The starting design is a 73-residue minibinder that lies against an ATPase AAA-type core domain-containing protein from Faecalibacillus, pairing its two strands with target strands and resting its helices alongside. All structures and outcomes described here are computed predictions, and none has been checked by experiment.

Target sequence: MIIMDLKINNFFAFENFHINFSYPKKIVNSYLEDEFLEGYPNFRYQKINIIMGSNATGKTSLGKMILAIFNLINKKNIDLISPFISNKKKNAFFAMDFVEKKENKYYLYRMNAHFLGNDEDSYSIDNVKINVYSVEIKKRDNYELCSERLDLLTNNKSTENYITELEKIPKLSWGFAFPFDSFKSEYSVLDDDRYLKLLEYTLKVLDPAVKYVRRIENVKNAFIISFGDKDIILQDGKIVNESLLSSGTKEGIRIASIIDSLKVGKEAVYYCDEMFSHIHSDIEKGFFSLMIDLLGRNSQLFFTSHNTDLLDLPLPKHCFTFLKKEIYDDGQVISAINASKYLKKNTDSLRNAVDNDLFSVSPNLVLLDEIGNI

Starting binder sequence: SLFDRFRGLDDDDLFILLALLFGFGVFFEYDGDEDRYRFLSIAFDDDDDDDDDREIRRFFRRFRRRRFRRFRR

Here is the predicted structure of the unmutated complex.
Amino acid sequence: MIIMDLKINNFFAFENFHINFSYPKKIVNSYLEDEFLEGYPNFRYQKINIIMGSNATGKTSLGKMILAIFNLINKKNIDLISPFISNKKKNAFFAMDFVEKKENKYYLYRMNAHFLGNDEDSYSIDNVKINVYSVEIKKRDNYELCSERLDLLTNNKSTENYITELEKIPKLSWGFAFPFDSFKSEYSVLDDDRYLKLLEYTLKVLDPAVKYVRRIENVKNAFIISFGDKDIILQDGKIVNESLLSSGTKEGIRIASIIDSLKVGKEAVYYCDEMFSHIHSDIEKGFFSLMIDLLGRNSQLFFTSHNTDLLDLPLPKHCFTFLKKEIYDDGQVISAINASKYLKKNTDSLRNAVDNDLFSVSPNLVLLDEIGNI
Amino acid sequence: SLFDRFRGLDDDDLFILLALLFGFGVFFEYDGDEDRYRFLSIAFDDDDDDDDDREIRRFFRRFRRRRFRRFRR
């Protein structure tokens, strides 16, 4: 599963939103390996996508939208996406171009979905129209050539209902992580020696006081995280004495699960929303670099952050996308700005461009003076 | 009620819909080959018992008890 293009209208805060995940030119001495479909060296895609922006610019909403589309594809139930239509009285639309494997061949799929506006907030085969097109990717294709062949097919709209159209798409694999700032969490911990060792090392990176992680013998689904003088017990997904565990160490349990998923190596989309907000920046960069190294062929990682220290990573500029929100008298517009389109010189500093507000993504802090004077 | 509107969803699909609507912390996967979800972590504030979402919190507590499993590779 590889997303190549996404268009969104009237879902969440998105109006005429467009983002593209292809790039036409080979990059010399890239830190990233395998930024092309395996066996198709001209079919280049953005393997790593760091989505940045200030609060309320739609970073989380973009992840939620992508997940809702994937659930619609896999489950064929319109109720899994229709609640996210922003104005129910207006038409809603999305389009997604994506790569998926079928019968040992790779295809570029195009899914177009139209939802007719209605006063009843009710959707069925009568007011939802979905069309699915596909072309086989050839050995010398790039995205643009495949997209042009798909464009020719869009003249042949199906008369089938949306369920029949969705049946053309194979089941997709994916992983999504959405943070919530909570004191109570439940975790799936594998009773597997390799996973427990991965968990132990992950926690030790975050807190050197961690001595070991072990299973409790003869107790089902029970594990000890030992600090030598204190023990934390995790039983049936619950931390028994959670108040003794820092939020950063709790995030470490989640980080270990994500690293394990990446090591399994499914051809999947992974979307990690604000995963490292409680973690030191140097440790975040280290874990992110590890996640990049572990990400398999024909997979994508989306990573949302407001941590500008990620801009210092030795990554191609096309890995960085900024969500910009512009407010108008009659509404708001969110757009995606890829750094590679605006920074042409190899010596141009991405951090300096962001610090000087070149992408218009810095918060407006003028009202803080007014709050101070209330 | 919200549960009445979406009574046709199975518990996994309903959980995901509610998690996206209410912004609960979650890490989960879909395995396209096995055609199933795998829920790896859930986080939400269940100490706020006095608001109108009590039914939703009861559903999440029940869901967590029944859906969390040791998963194997």
């Amino acid at each position: 599963m590889i997303i190549m293009d996404l268009k969104i209208n009237n879902f969440f805060a998105f109006e005429n939103f467009h983002i593209n995940f292809s790039y036409p030119k080979k990059i010399v001495n890239s830190y990233l390996e395998d930024e092309f479909l395996e066996g198709y060296p001209n079919f280049r895609y953005q393997k790593i996508n760091i989505i940045m922006g200030s609060n309320a610019t739609g970073k989380t909403s973009l992840g939620k939208m992508i997940l809702a589309i994937f659930n619609l594809i896999n489950k064929k139930n319109i109720d899994l996406i229709s609640p996210f239509i922003s104005n129910k009285k207006k038409n809603a639309f999305f389009a997604m171009d994506f790569v998926e494997k079928k019968e040992n061949k790779y295809y570029l799929y195009r899914m177009n979905a139209h939802f007719l506006g209605n006063d009843e907030d009710s959707y069925s085969i009568d007011n939802v129209k979905i069309n699915v097109y596909s072309v086989e990717i050839k050995k010398r294709d790039n995205y643009e050539l495949c997209s042009e062949r798909l464009d020719l097919l869009t003249n042949n709209k199906s008369t089938e209902n949306y369920i029949t159209e969705l049946e053309k798409i194979p089941k997709l694999s994916w992983g999504f992580a959405f943070p919530f700032d909570s004191f109570k969490s439940e975790y799936s911990v594998l009773d597997d020696d390799r996973y427990l060792k991965l968990l132990e090392y992950t926690l030790k990176v975050l807190d050197p006081a961690v001595k070991y992680v072990r299973r409790i013998e003869n107790v089902k689904n029970a594990f000890i995280i030992s600090f030598g003088d204190k023990d934390i017990i995790l039983q049936d997904g619950k931390i028994v004495n959670e108040s003794l565990l820092s939020s950063g160490t709790k995030e470490g349990i989640r980080i270990a699960s994500i690293i394990d998923s990446l090591k399994v190596g499914k051809e999947a989309v992974y979307y990690c929303d604000e995963m490292f907000s409680h973690i030191h920046s140097d440790i975040e960069k280290g874990f992110f670099s590890l996640m990049i190294d572990l990400l398999g062929r024909n997979s994508q990682l989306f990573f949302t952050s407001h941590n500008t220290d990620l801009l210092d990573l030795p990554l191609p500029k096309h890995c960085f996308t900024f969500l910009k929100k512009e407010i108008y008298d009659d509404g708001q517009v969110i757009s995606a700005i890829n750094a590679s389109k605006y920074l042409k010189k190899n010596t141009d500093s991405l951090r300096n461009a962001v610090d000087n507000d070149l992408f218009s993504v810095s918060p407006n802090l003028v009202l803080l003076d007014e709050i101070g004077n209330i | 009620s919200l549960f009445d509107r979406f009574r046709g969803l199975d518990d996994d699909d309903l959980f995901i819909l509610l998690a996206l609507l209410f912004g609960f912390g979650v890490f989960f996967e879909y395995d396209g080959d096995e055609d199933r979800y795998r829920f790896l972590s859930i986080a939400f504030d269940d100490d706020d018992d006095d608001d109108d979402d009590r039914e939703i919190r009861r559903f999440f507590r029940r869901f967590r008890r029944r859906r969390f499993r040791r998963f194997r590779r």

The binder's first strand makes backbone hydrogen bonds with target Trp174, Phe176 and Phe178, and its second does so with target Glu186 and Ser188. Its first two helices cover a largely hydrophobic target patch formed by Leu67, Leu80, Pro83 and Phe84, while the third lies over target Glu186. Several binder aspartates form salt bridges with target lysines. Every substitution below is in the binder, and each candidate is compared with the current lead, initially the starting design.

Q: What does Asp31Gly + Asp47Asn + Phe71Tyr do?

A: It gives a predicted loss and is set aside. Glycine removes the salt bridge from binder Asp31 to target Lys266, and Tyr71 gives up the contact that phenylalanine made with target Ser188. Binder position 47 only grazed the target to begin with, so the other two substitutions are the likelier causes.

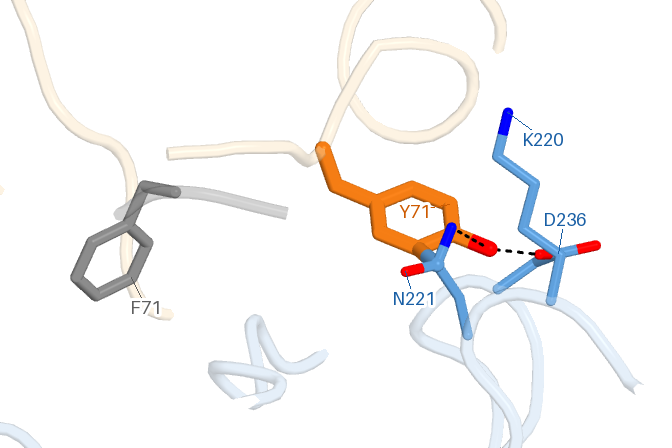
Phe71Tyr, with the old binder laid onto the new pose, shows the old side chain in gray, the new one in orange, and target Lys220, Asn221 and Asp236 in blue. Here and below, any dashes link polar atoms that lie close in one sampled model; the text counts only contacts that most of the models share.

Q: How does Phe27Leu + Ala43Leu + Phe44Arg fare?

A: The calculation disfavors it. In the binder's first strand, Phe27 spans target Phe176, Ala177, Ser257 and Ile258, whereas the smaller leucine reaches only Ala177 and Ile258. Binder Leu43 and Arg44 find new contacts around target Lys184, which may not make up for the missing ring.

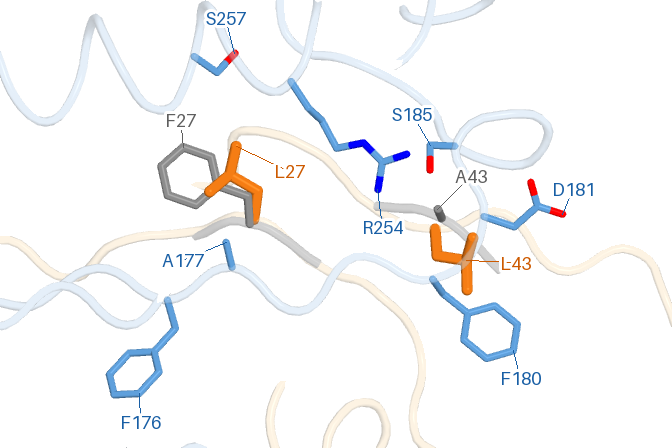
Phe27Leu and Ala43Leu are shown with target Phe176, Ala177, Phe180, Asp181 and Ser257.

Q: What follows from Leu9Gln + Asp47Met + Arg70Val?

A: The modelled interaction gets much weaker. Binder loop residue Leu9 rests on target Leu80, while glutamine instead hydrogen-bonds to target Asn77 and Asp79. Neither Met47 nor Val70 engages the target steadily, which suggests that trading a hydrophobic contact for polar ones is costly here.

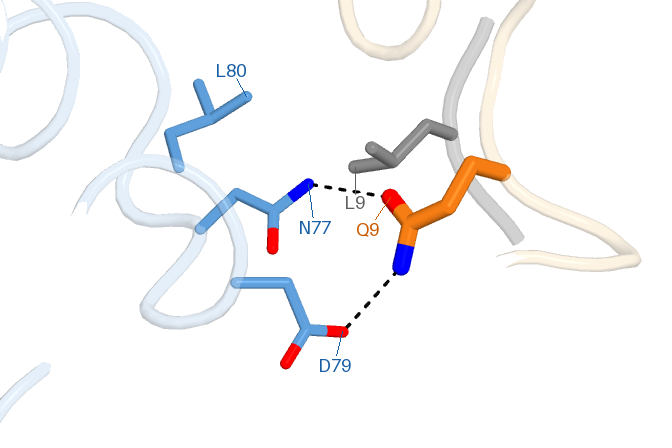
Leu9Gln is shown beside target Asn77, Asp79 and Leu80.

Q: What is the effect of Leu17Met + Tyr30Phe + Arg73Gln?

A: A large loss is predicted. Without its hydroxyl, binder residue 30 keeps its backbone bond to target Trp174 but no longer reaches target Lys75. Binder Gln73 drops a contact with target Val264, while Met17 adds one with target Leu80. These modest changes do not readily explain the size of the loss.

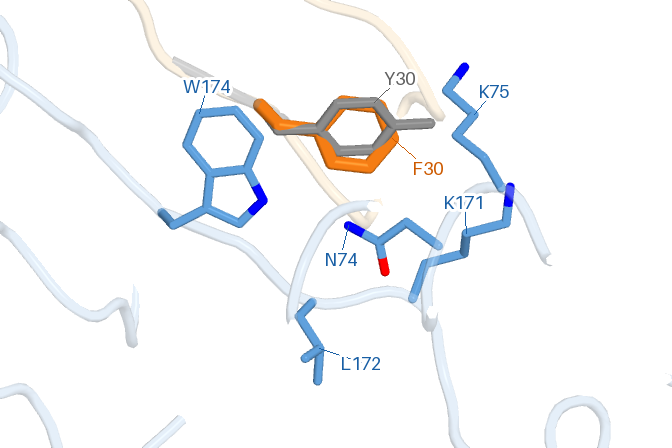
Tyr30Phe is shown among target Asn74, Lys75, Lys171, Leu172 and Trp174.

Q: How does Leu17Val + Leu21Asp compare with the current lead?

A: It is strongly disfavored by the calculation. Both leucines project from the binder's second helix onto target Phe84. The shorter valine contacts target Leu80 and Pro83 but misses that ring, and aspartate only brushes it. Uncovering an aromatic surface and placing a charge beside it is a plausible cause.

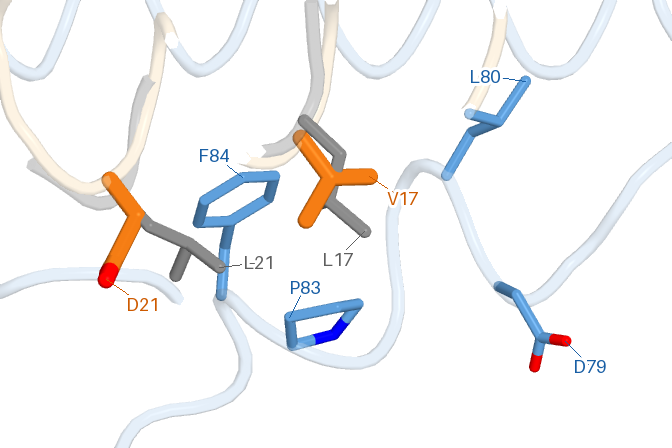
Leu17Val and Leu21Asp appear with target Asp79, Leu80, Pro83 and Phe84.

Q: What happens with Ile16Leu + Leu20Asn?

A: The modelled interaction weakens, so the starting design remains the current lead. Binder Leu16 fits more closely than isoleucine, reaching target Asn71, Lys75, Leu80 and Trp174. Binder Asn20 adds a hydrogen bond to the backbone of target Lys64 but loses target Phe178. Its polar amide may be poorly suited to the neighboring target Leu67 and Phe84.

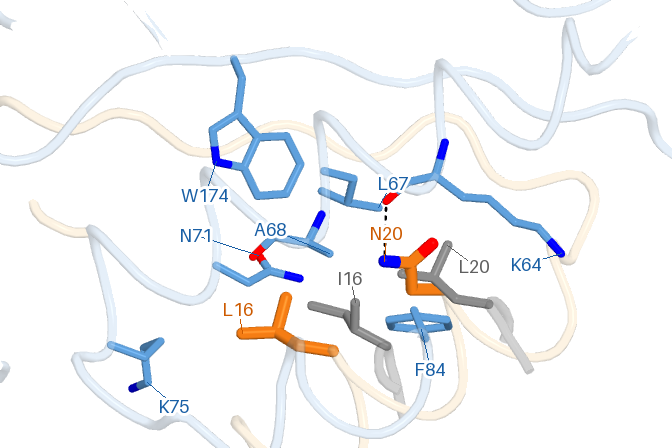
Leu20Asn and Ile16Leu appear with target Lys64, Leu67, Asn71, Lys75, Phe84 and Trp174.

Q: How does Leu20Met + Phe28Met + Phe68Arg fare?

A: The calculation favors it, and this candidate becomes the current lead with all three substitutions. On the binder's third helix, Arg68 forms a salt bridge with target Glu186, where phenylalanine offered only nonpolar contact. Binder Met20 stays against target Lys64, Leu67 and Phe84, and Met28 keeps its contact with target Trp174 and its backbone bond to target Phe176. Both methionines touch less of the target than their predecessors, so the charge pair is an appealing explanation, though its contribution is not isolated.

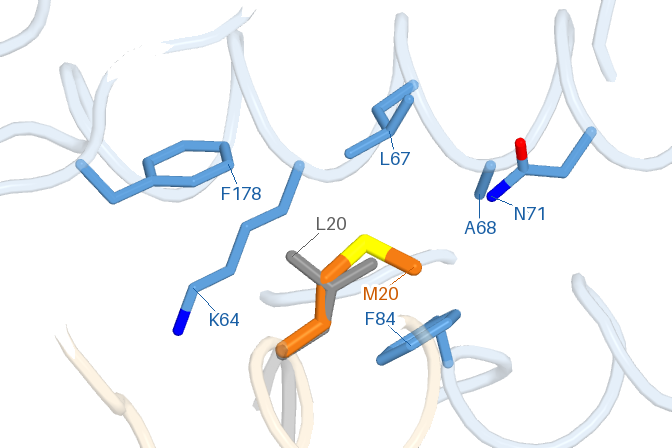
Leu20Met is shown with target Lys64, Leu67, Phe84 and Phe178.

Q: What does Leu17Phe + Val26Ala + Leu40Ile do?

A: It brings a large predicted loss. Binder Ala26 preserves the backbone bond to target Phe178 but lacks valine's side-chain contact with it. Binder Phe17 spreads onto target Leu80 and Pro83, and Ile40 reaches target Ser257. The reduced cover of Phe178 may matter, or the bulkier residue 17 may fit poorly despite its added contacts.

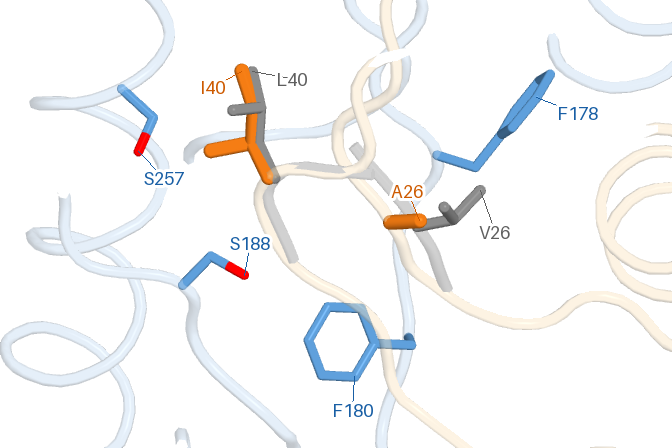
Val26Ala and Leu40Ile are shown with target Phe178, Phe180, Ser188 and Ser257.

Q: What comes of Leu21Arg + Phe39Arg + Ala43Gln?

A: This candidate is disfavored by the calculation. Binder Arg39 gains a salt bridge with target Asp260, and Gln43 hydrogen-bonds to the target backbone at Pro179, Asp181 and Ser182. Binder Arg21, however, only skims target Phe84, where leucine sat firmly. That lost hydrophobic contact may outweigh the new polar bonds.

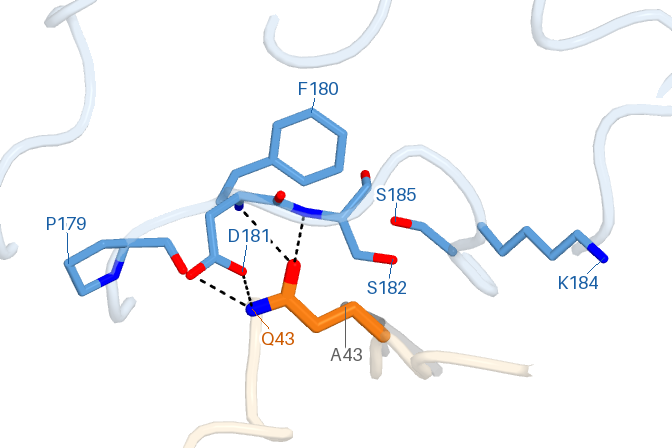
Ala43Gln is shown beside target Pro179, Phe180, Asp181, Ser182 and Ser185.

Q: What is the result of Tyr37Arg + Arg64Tyr?

A: The modelled interaction becomes far weaker. In the binder's second strand, Tyr37 lies against target Lys75 and Trp174. Arginine loses that fit and brings a positive charge near the lysine, which probably repels it. Binder Tyr64 still touches target Glu186, though it offers no complementary charge.

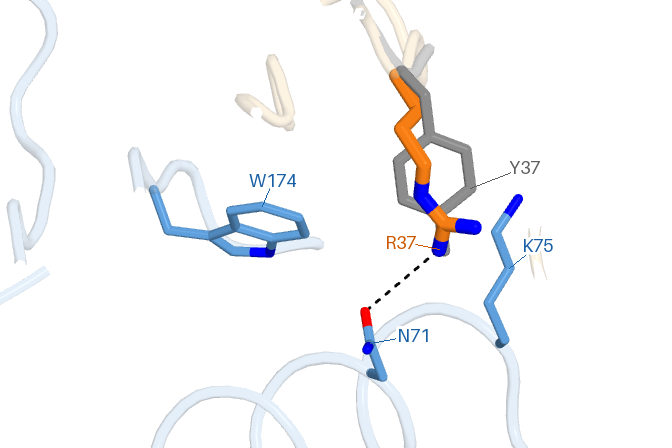
Tyr37Arg appears with target Asn71, Lys75 and Trp174.

Q: How does Asp13Gln + Asp35Glu compare?

A: The predicted interaction is essentially unchanged, and the current lead stays. Binder Glu35 still touches target Lys171 but loses the salt bridges that aspartate made with it and with target Lys75. Binder Gln13 keeps its contact with Lys75 and adds target Leu80. Either those bridges contribute little or the new contacts offset their loss.

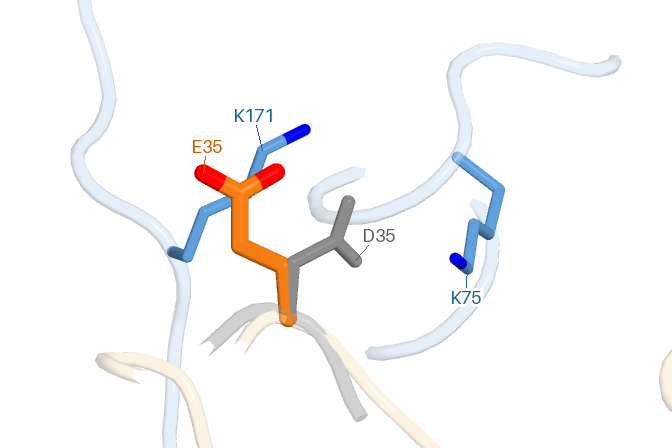
Asp35Glu is shown with target Lys75 and Lys171.

Q: What happens with Met28Gln + Leu40Met + Ile42Ala?

A: The calculation disfavors it heavily. Binder Gln28 retains methionine's contacts, but positions 40 and 42 lose their backbone hydrogen bonds to target Ser188 and Glu186. Although Met40 now reaches target Arg254 and Ala42 touches target Phe180 and Ser185, these contacts seem a poor replacement for strand pairing.

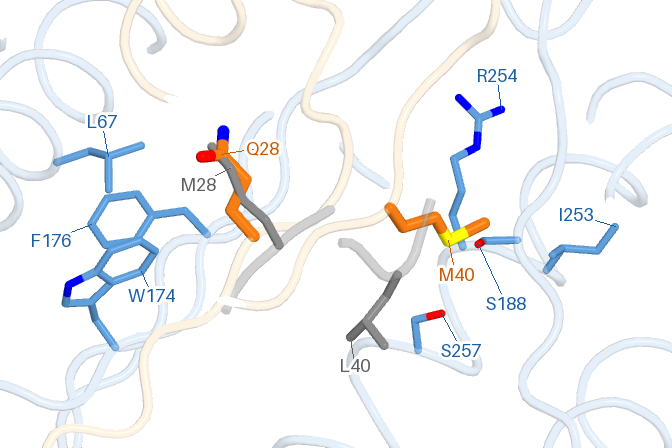
Met28Gln and Leu40Met appear with target Trp174, Phe176, Ser188 and Arg254.

Q: What is the effect of Met20Phe + Asp47Glu + Arg64Ile?

A: The predicted loss is large. Binder Phe20 gains target Phe178 and keeps its backbone bond to target Lys64, but no longer nestles against that lysine. Binder Ile64 puts a nonpolar group against target Glu186, and Glu47 hardly reaches target Lys184. A rigid ring at position 20 or the missing charge at 64 could be responsible.

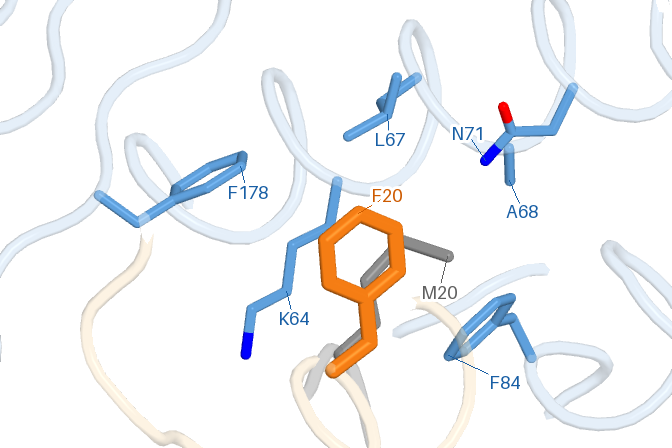
Met20Phe is shown among target Lys64, Leu67, Phe84 and Phe178.

Q: What comes of Phe24Leu + Phe44Tyr?

A: The modelled interaction gets stronger, and both substitutions pass into the current lead. Both sit in binder loops. Leu24, like the phenylalanine before it, has only glancing contact near target Phe178. Tyr44 keeps the same backbone bonds to target Ser182 and Lys184 and still lies along target Lys184, Ser185 and Glu186. The contacts do not explain this gain.

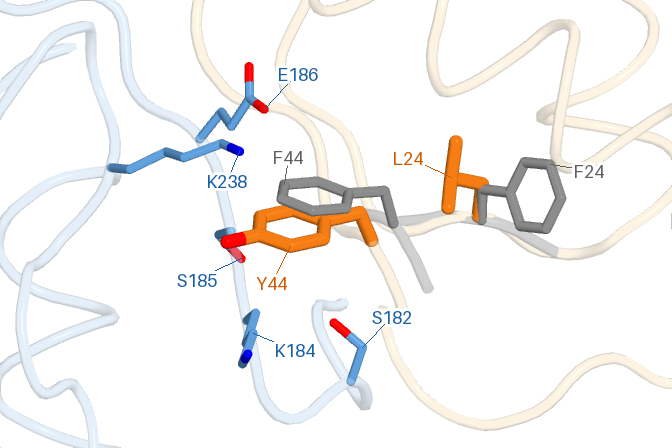
Phe44Tyr and Phe24Leu are shown with target Ser182, Lys184, Ser185, Glu186 and Lys238.

Q: How does Leu21Ala + Asp35Tyr + Arg68Gln fare?

A: It produces a large predicted loss, and the binder shifts on the target. Binder Ala21 scarcely reaches target Phe84, and Gln68 loses the salt bridge to target Glu186. Binder Tyr35 exchanges its predecessor's salt bridges for contacts with target Asn71, Lys75 and Trp174. Loosening several separate anchors at once may account for the movement.

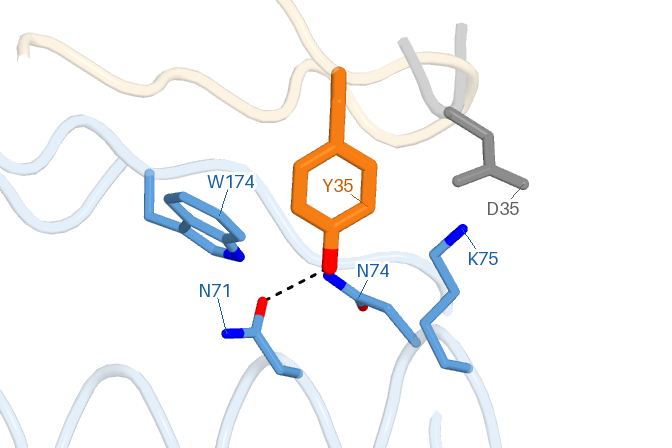
Asp35Tyr, with the old binder laid onto the new pose, appears beside target Asn71, Asn74, Lys75 and Trp174.

Q: What does Asp31Glu + Gly32Trp + Arg68Ile do?

A: It is sharply disfavored by the calculation and is not kept. Despite having the same charge as aspartate, binder Glu31 loses the bridge to target Lys266. Binder Trp32 touches target Lys171 but lacks glycine's backbone bond to target Ser173, perhaps because the turn needs glycine's flexibility. Binder Ile68 cannot form a salt bridge with target Glu186, again suggesting a role for arginine there.

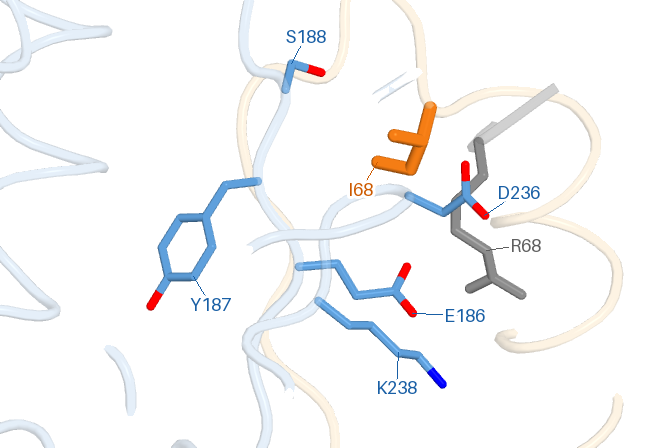
Arg68Ile is shown with target Glu186, Tyr187, Ser188, Asp236 and Lys238.

The best design overall carries Leu20Met + Phe24Leu + Phe28Met + Phe44Tyr + Phe68Arg. The calculation favors it over the start and predicts its interface with confidence.

Final binder sequence: SLFDRFRGLDDDDLFILLAMLFGLGVFMEYDGDEDRYRFLSIAYDDDDDDDDDREIRRFFRRFRRRRRRRFRR

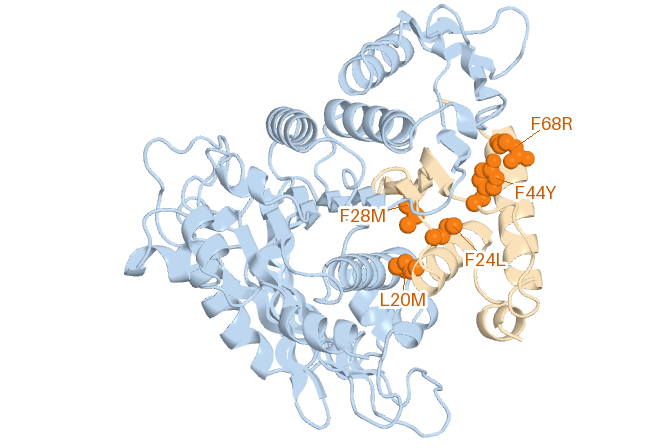
The whole final complex shows the target in pale blue and the binder in pale orange, with side chains that differ from the start as orange spheres.

Because every candidate combines substitutions, the preferences at single positions are inferences. The predictions favor a binder that keeps both strands paired with the target, along target Trp174 to Phe178 and Glu186 to Ser188. On those binder strands they favor valine at 26, a broad aromatic ring at 27, tyrosines at 30 and 37 beside target Trp174, and retention of Leu40 and Ile42. Over the target patch around Leu80 and Phe84, they favor medium-sized hydrophobic side chains: leucines at binder positions 9, 17 and 21, and methionine at 20.

Around this core, the predictions favor binder arginines at 64 and 68 facing target Glu186, and binder Asp31 facing target Lys266, followed by glycine in the turn. They argue against polar or undersized residues on the hydrophobic patch, phenylalanine at binder position 17 or 20, positive charge next to target Lys75, and new side-chain contacts gained at the expense of backbone pairing.